User: The target is an ester cyclase from Chitinophagaceae, and the binder is a nanobody, numbered sequentially along its chain.
Target: MDTILEKNKAIVKRFNYEVIQGKNAQAFDEIVHAQFVNHSVPAGAGNAGKDGVLQFLQLMWQVFPDLNVTINMQIAEDDLVMTYKTFQGTHKGTYMGIEPTNKSVSFSTIDIIRLNDDQAIEHWSIRDNSALWQQLTQNK
Starting nanobody: QVQLVESGGGLVQPGGRLRLSCAASGFGFNVELMQWYRQSPGTERELVAAIIIIDGSTDYGDSVKGRFTISRDNAKTTVYLEMNSLKPEDTATYYCSAQFDFYPYWGRGTQVTVSS

Co-folded model of the target and the binder:
């Protein structure tokens, strides 16, 4: 068993459960590297750094105050962890121009995190935004 | 670098027509949803229309449904807004938006003025 790979998975699990779901600001500061880069943010489109991750989370918490994370699968190799996860929540805030619908929604992401010194330093993601959009706009 | 450039705005009489264009360049993967928004002075930006780029699915704000049509070109680099039966309340700056990981990216806007 490669203990570094299991440690890296555990760090990413902690981010999902304590930070994303649990809104733990101290855990966020401990896990996210000061030099963090989100490669899924296009150049010039927004804040790709550590502050941008916090801004994204704060938006998600406003939109889905009851945000829940289910980790479906994790794979780790070298300094990378891939996580396939499902978000669930109730639509309570304006999102992409859609005013609160109070609908229960579910959407999935695949996220790849590179770790350095036990901190997340790089991120790539694929998100099923179409499924979320359809759930929020269905039966209008 | 990423660019969204709107064009086609102008002054038109009530009942008139306009076609807005949004030319997108420099976008990588994760651009899945493109939208038109509008904003009048002193108001928040309002969603007008949305299109899912890969499959062409569309959605519209209630105030424009049946009058406006969003579409994309074959190369999927330009998104259009066909505006018919224009009303004075459609007067606004119209913005094209692309969504990246919940961060909206905005063009500079194009003015549409509907007045008799």
């Amino acid at each position: 068993m490669d203990t570094i790979l299991e440690k890296n998975k555990a760090i990413v699990k902690r981010f999902n459960y304590e930070v994303i779901q649990g809104k733990n600001a101290q855990a966020f500061d401990e896990i996210v590297h000061a030099q963090f880069v989100n490669h899924s943010v296009p150049a010039g489109a927004g804040n790709a750094g550590k502050d941008g991750v916090l801004q994204f989370l704060q938006l998600m918490w406003q939109v889905f105050p009851d945000l829940n994370v289910t980790i479906n699968m994790q794979i780790a190799e070298d300094d990378l962890v891939m996580t396939y996860k499902t978000f669930q929540g109730t639509h309570k805030g304006t999102y992409m121009g859609i005013e609160p619908t109070n609908k229960s929604v579910s959407f999935s992401t695949i996220d790849i995190i590179r770790l350095n010194d036990d901190q997340a330093i790089e991120h790539w993601s694929i998100r099923d935004n179409s499924a979320l959009w359809q759930q929020l706009t269905q039966n209008k | 670098q990423v660019q969204l450039v709107e064009s086609g705005g102008g002054l038109v009489q009530p009942g008139g027509r306009l076609r807005l264009s949004c030319a997108a360049s420099g976008f990588g993967f994760n651009v899945e949803l493109m939208q038109w928004y509008r904003q009048s002075p002193g108001t928040e930006r309002e969603l007008v229309a949305a299109i899912i780029i890969i499959d062409g699915s569309t959605d519209y704000g209630d105030s424009v449904k049946g009058r406006f049509t969003i579409s994309r070109d074959n190369a999927k680099t330009t998104v259009y807004l066909e505006m018919n039966s224009l009303k004075p309340e459609d007067t606004a700056t119209y913005y094209c938006s692309a969504q990246f990981d919940f961060y909206p990216y905005w063009g500079r806007g194009t003015q549409v003025t509907v007045s008799s």
Where does it sit?

Model: It is modelled against target helices bearing F56, M60 and W133, loops around P42 and M96, and R127 on a strand. All structures here, and all gains or losses in binding, are computed rather than measured.

User: Should I expect E32→K + D59→L + Q99→L + F102→I to boost binding? Binder E32 grazes target R127, D59 forms a salt bridge with target K140, Q99 touches target M96, and F102 lies against target F56, M60 and Y95.

Model: No, expect a decline from the starting design. No reliable pose emerges, so the cause is unclear, though lysine near target R127 could be repelled.

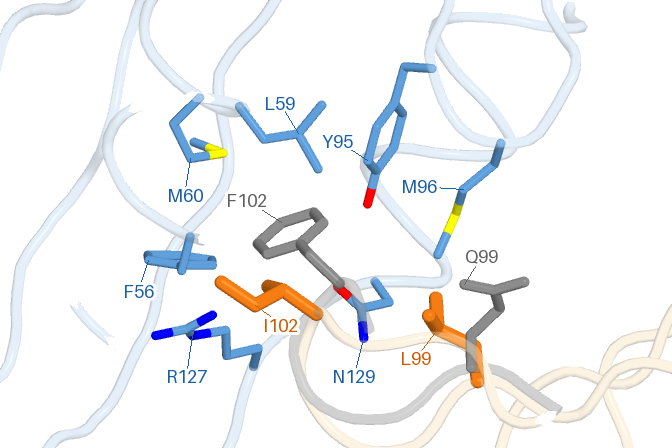
F102→I and Q99→L overlaid on the starting pose near target F56, Y95 and M96, with old side chains gray, new ones orange and target residues blue. Dashes in these pictures mark polar contacts in a single prediction; the description keeps to bonds found in a majority of the models.

User: Categorise L33→S + I52→L: affinity-enhancing, affinity-reducing or affinity-neutral. L33 in CDR1 touches target M96 and W133, and I52 in CDR2 touches W133.

Model: Predicted to be strongly affinity-enhancing, making this mutant the running best. The pose shifts: S33 keeps M96, while L52 spans target N129, S130 and W133. Binder E32 gains a hydrogen bond to target Y95 and a salt bridge with R127. The smaller serine may let the binder settle differently, but the substitutions' effects cannot be separated.

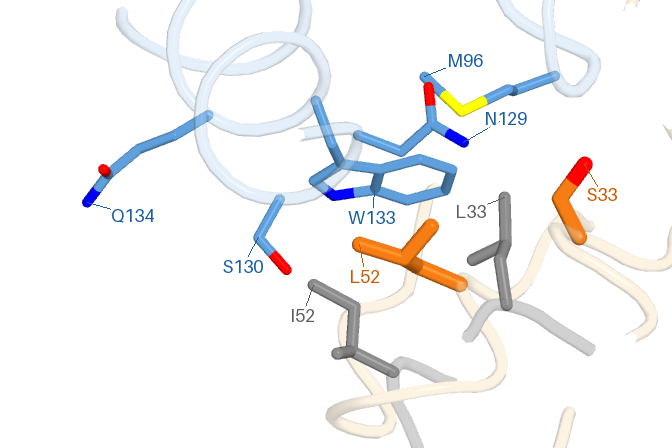
I52→L and L33→S beside target M96, N129, S130 and W133.

User: If we swap in S33→L + L52→K + F100→L + Y105→P, does the binder hold on any differently? S33 and L52 sit as just described. In CDR3, F100 covers target S40, V41 and P42, and Y105 hydrogen-bonds to target A45's backbone.

Model: Yes, it is predicted to hold on far less well, with no dependable pose. Lysine may fit poorly against W133, and proline may distort CDR3.

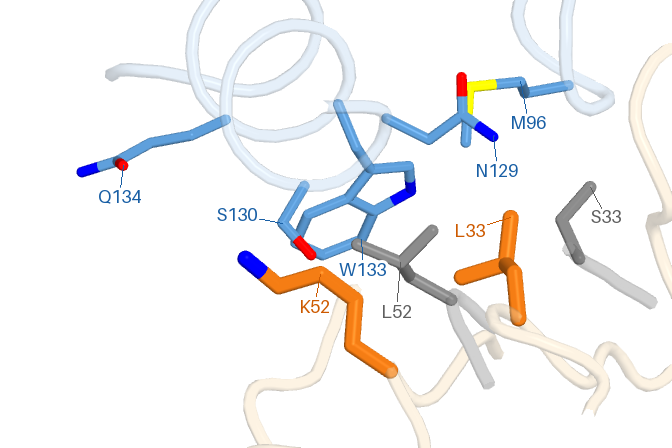
L52→K and S33→L near target M96, N129 and W133.

User: Is S33→A + L52→D + F100→L + Y103→D likely to strengthen binding? The first three positions have the same contacts, and Y103 rests on target L59.

Model: No, it probably weakens it greatly, and the binder cannot be placed with confidence. Aspartates facing nonpolar W133 and L59 could be costly to strip of water.

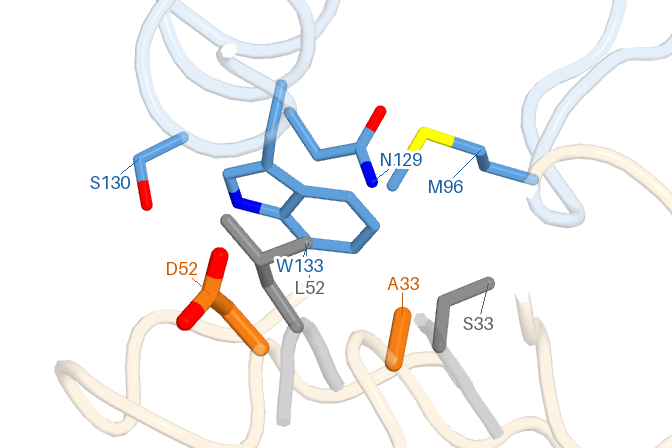
L52→D and S33→A near target M96, S130 and W133.

User: What's the likely effect of F100→M + Y105→M, replacing the rings at target S40 to P42 and at A45?

Model: Likely a loss in binding. M100 touches target P42 and A45 but leaves S40 and V41, while M105 finds no lasting partner. Losing tyrosine's hydrogen bond may contribute. The running best still carries only L33→S + I52→L.

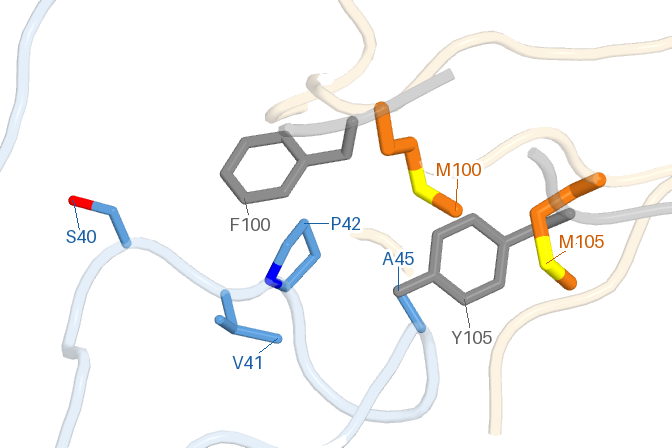
F100→M and Y105→M beside target S40, V41, P42 and A45.

User: Should I expect Q99→E to boost binding? This CDR3 glutamine lies against target Y95 and hydrogen-bonds to M96's backbone.

Model: Yes, a boost is likely, and it joins the running best. Glutamate keeps the same contacts. Elsewhere, binder D55 gains a hydrogen bond to target S130, while binder E32 loses one to N129. A charged acceptor might strengthen the backbone bond, but the contacts don't clearly explain the gain.

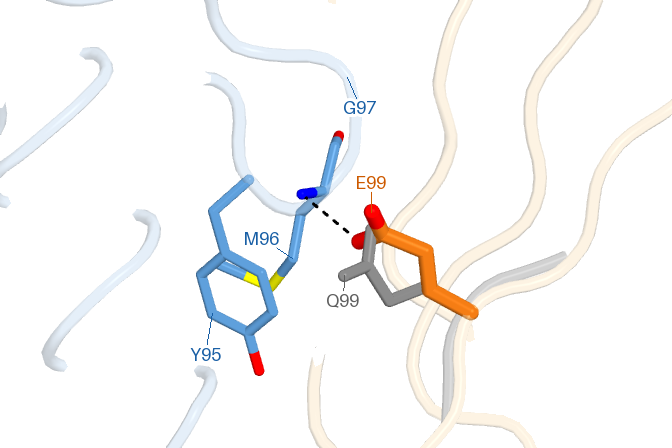
Q99→E beside target Y95, M96 and G97.

User: How would you categorise N30→F + F100→V? N30 in CDR1 only brushes target S40, while F100 covers S40 to P42.

Model: Affinity-enhancing in the predictions, so both carry forward. F30 spreads over target H39 to P42, V100 keeps V41, and binder Y105 gains a hydrogen bond to target N47. A ring from CDR1 seems to take over this loop as the smaller valine makes room.

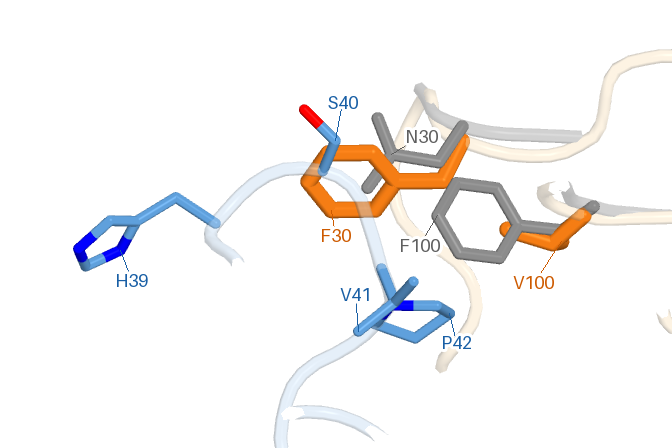
F100→V and N30→F along target H39, S40, V41 and P42.

User: Does S57→G + D59→Y + Y103→V + P104→K change the binder's hold? In CDR2, S57 and D59 touch target W133, and D59 pairs with K140. Y103 touches target Q55 and L59, and P104 has no regular contact.

Model: Yes, it is expected to hold on better, and becomes the running best. Y59 gives up the salt bridge but lies against target I98, W133 and T137, a largely nonpolar patch that plausibly suits a ring. V103 keeps target L59, while G57 and K104 only skim the target. No substitution can be credited individually.

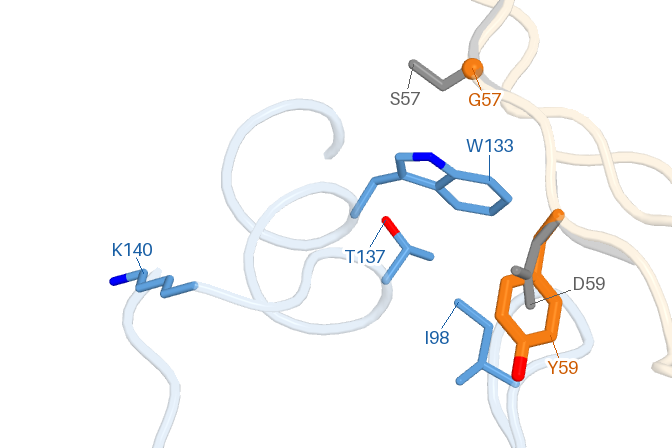
D59→Y and S57→G near target I98, W133, T137 and K140.

User: Is Q35→N + F102→G likely to strengthen binding? Q35 in CDR1 touches target M96 and G97. F102 in CDR3 nestles among target F56, L59, M60, V63, F64 and Y95.

Model: No, it probably weakens it sharply, leaving no trustworthy pose. Glycine would empty that hydrophobic pocket, and the shorter asparagine may fall short of the M96 loop.

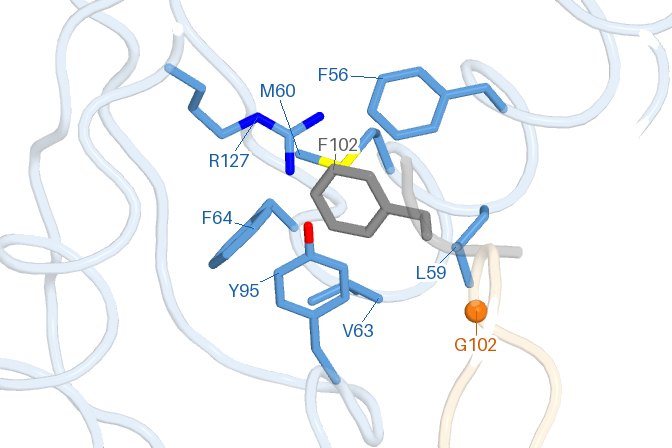
F102→G amid target F56, L59, M60, V63, F64 and Y95.

User: What's the likely effect of Q35→R alone, at that contact with target M96 and G97?

Model: Likely a large loss in binding, without a credible pose. Here the substitution is isolated. Arginine is presumably too long, or too costly to bury, against this uncharged loop.

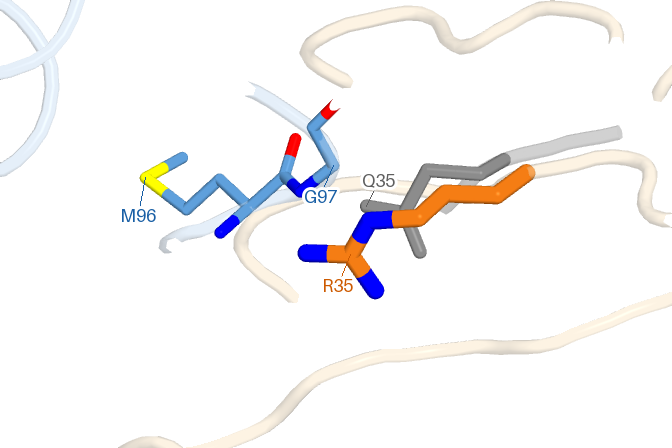
Q35→R beside target M96 and G97.

User: Should I expect a boost from L52→M + G57→I + T58→R + F102→L? L52 spans target N129, S130 and W133, G57 and T58 graze W133, and F102 occupies the pocket.

Model: No, expect a steep decline. M52 trades target S130 for M96, I57 reaches W133 and Q134, and R58 stays peripheral. L102 no longer reaches V63 or F64, and binder E32 and Q35 lose contacts with the Y95 to G97 loop. The added CDR2 contacts apparently cannot offset these losses.

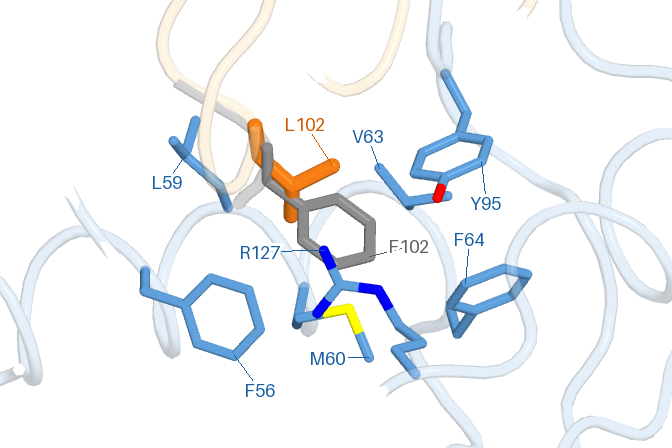
F102→L among target F56, L59, M60, V63, F64 and Y95.

User: Categorise A50→Q + G57→D. In CDR2, A50 sits against target W133, which G57 just brushes.

Model: Predicted to be strongly affinity-reducing, with no convincing pose. Glutamine may crowd the tryptophan, and aspartate puts charge beside it, so either could be responsible.

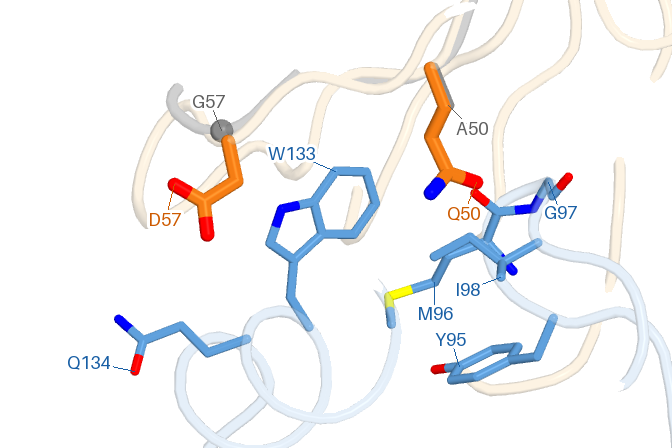
A50→Q and G57→D overlaid on the running best's pose near target M96, I98 and W133.

User: With G26→Y + F102→L, does the binder hold on any differently? G26 in CDR1 skims target P42, and F102 fills the pocket.

Model: Yes, its predicted hold is much weaker. The binder adopts a different pose, where Y26 has no stable contact and L102 touches only target L59. Leucine may anchor CDR3 less well, though replacing glycine could also disturb CDR1.

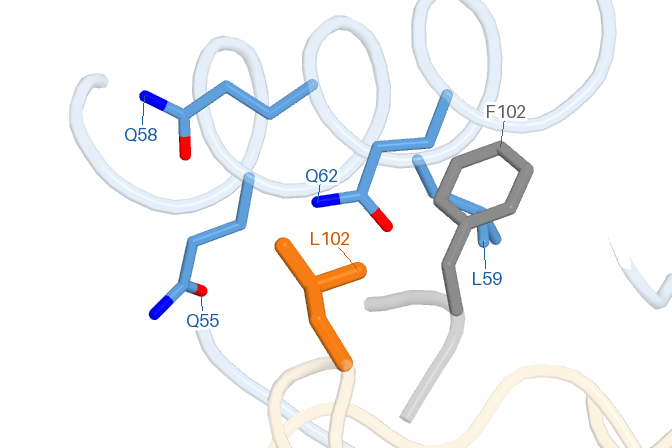
F102→L near target Q55, Q58, L59 and Q62, with the earlier binder overlaid on the new pose.

User: Is F27→S + F102→I likely to strengthen binding? F27 in CDR1 rests on target P42, and F102 is again the pocket residue.

Model: No, it probably weakens it considerably. S27 only grazes P42 and A43, and binder F30 loses target S40 and V41. I102 keeps F56, L59, M60 and Y95 but misses V63 and F64, suggesting that it underfills the pocket.

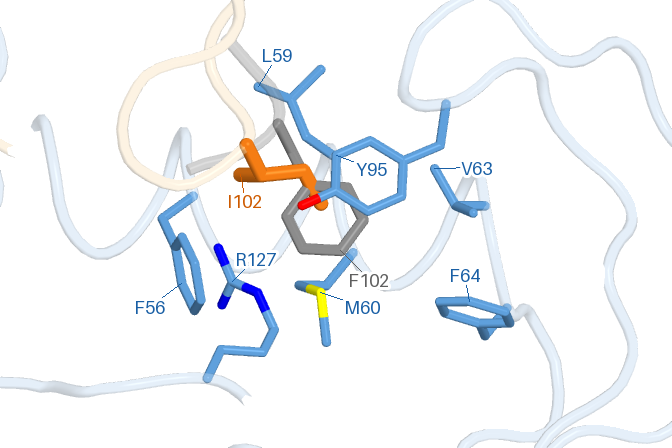
F102→I among target F56, L59, M60, V63, F64 and Y95.

User: What's the likely effect of S33→F + I51→Q? S33 touches target M96, and I51 in CDR2 has only glancing contact with target W133.

Model: Likely a large loss in binding. F33 adds target N129 and W133, but binder E32 loses its hydrogen bond to Y95, and binder Q35 and V100 lose target G97 and V41. The ring may wedge the surfaces apart, or Q51, still peripheral, may unsettle the nanobody's core.

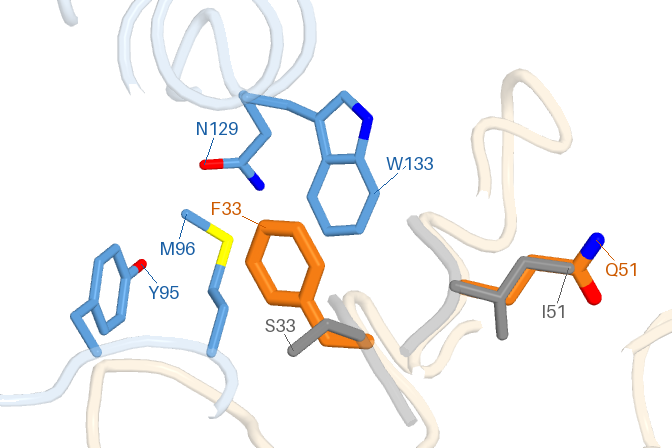
S33→F and I51→Q near target Y95, M96, N129 and W133.

User: Which design comes out best overall?

Model: The mutant carrying N30→F + L33→S + I52→L + S57→G + D59→Y + Q99→E + F100→V + Y103→V + P104→K. It has a confidently modelled interface and is predicted to bind far better than the start.
Final nanobody: QVQLVESGGGLVQPGGRLRLSCAASGFGFFVESMQWYRQSPGTERELVAAILIIDGGTYYGDSVKGRFTISRDNAKTTVYLEMNSLKPEDTATYYCSAEVDFVKYWGRGTQVTVSS

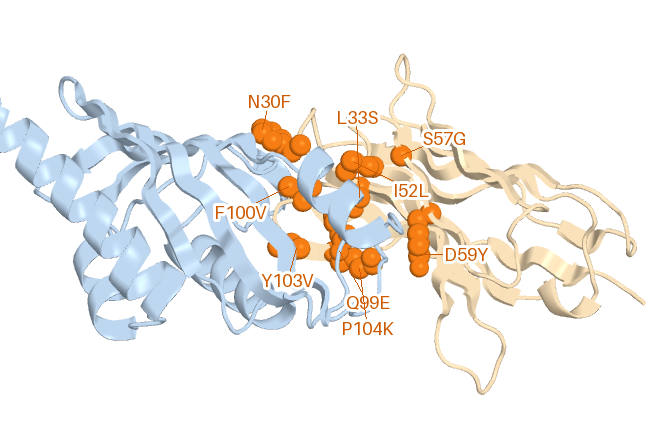
The whole final complex, with the target pale blue, the binder pale orange and side chains that differ from the start as orange spheres.

User: So what does this target want from a binder?

Model: The predictions favor nonpolar coverage of its pocket and flanking surfaces. Binder F102 fills the pocket around target F56, M60 and F64. Every mutant replacing it fares worse, although each carries other substitutions too. Binder F27 and F30, with a compact V100, cover the target's H39 to P42 loop. Around target W133, the favored set is a small A50, an aliphatic L52 and an aromatic Y59.

At the target's Y95 to G97 loop, the predictions favor a small residue at binder 33, glutamine at 35 and glutamate at 99. Binder E32 and D101 supply negative charge for target R127, and binder Y105 hydrogen-bonds to target N47.

They argue against arginine at binder 35 and, less directly because the substitutions come in groups, against bulk at 33 or 50, charge at 52, and anything smaller than phenylalanine at 102.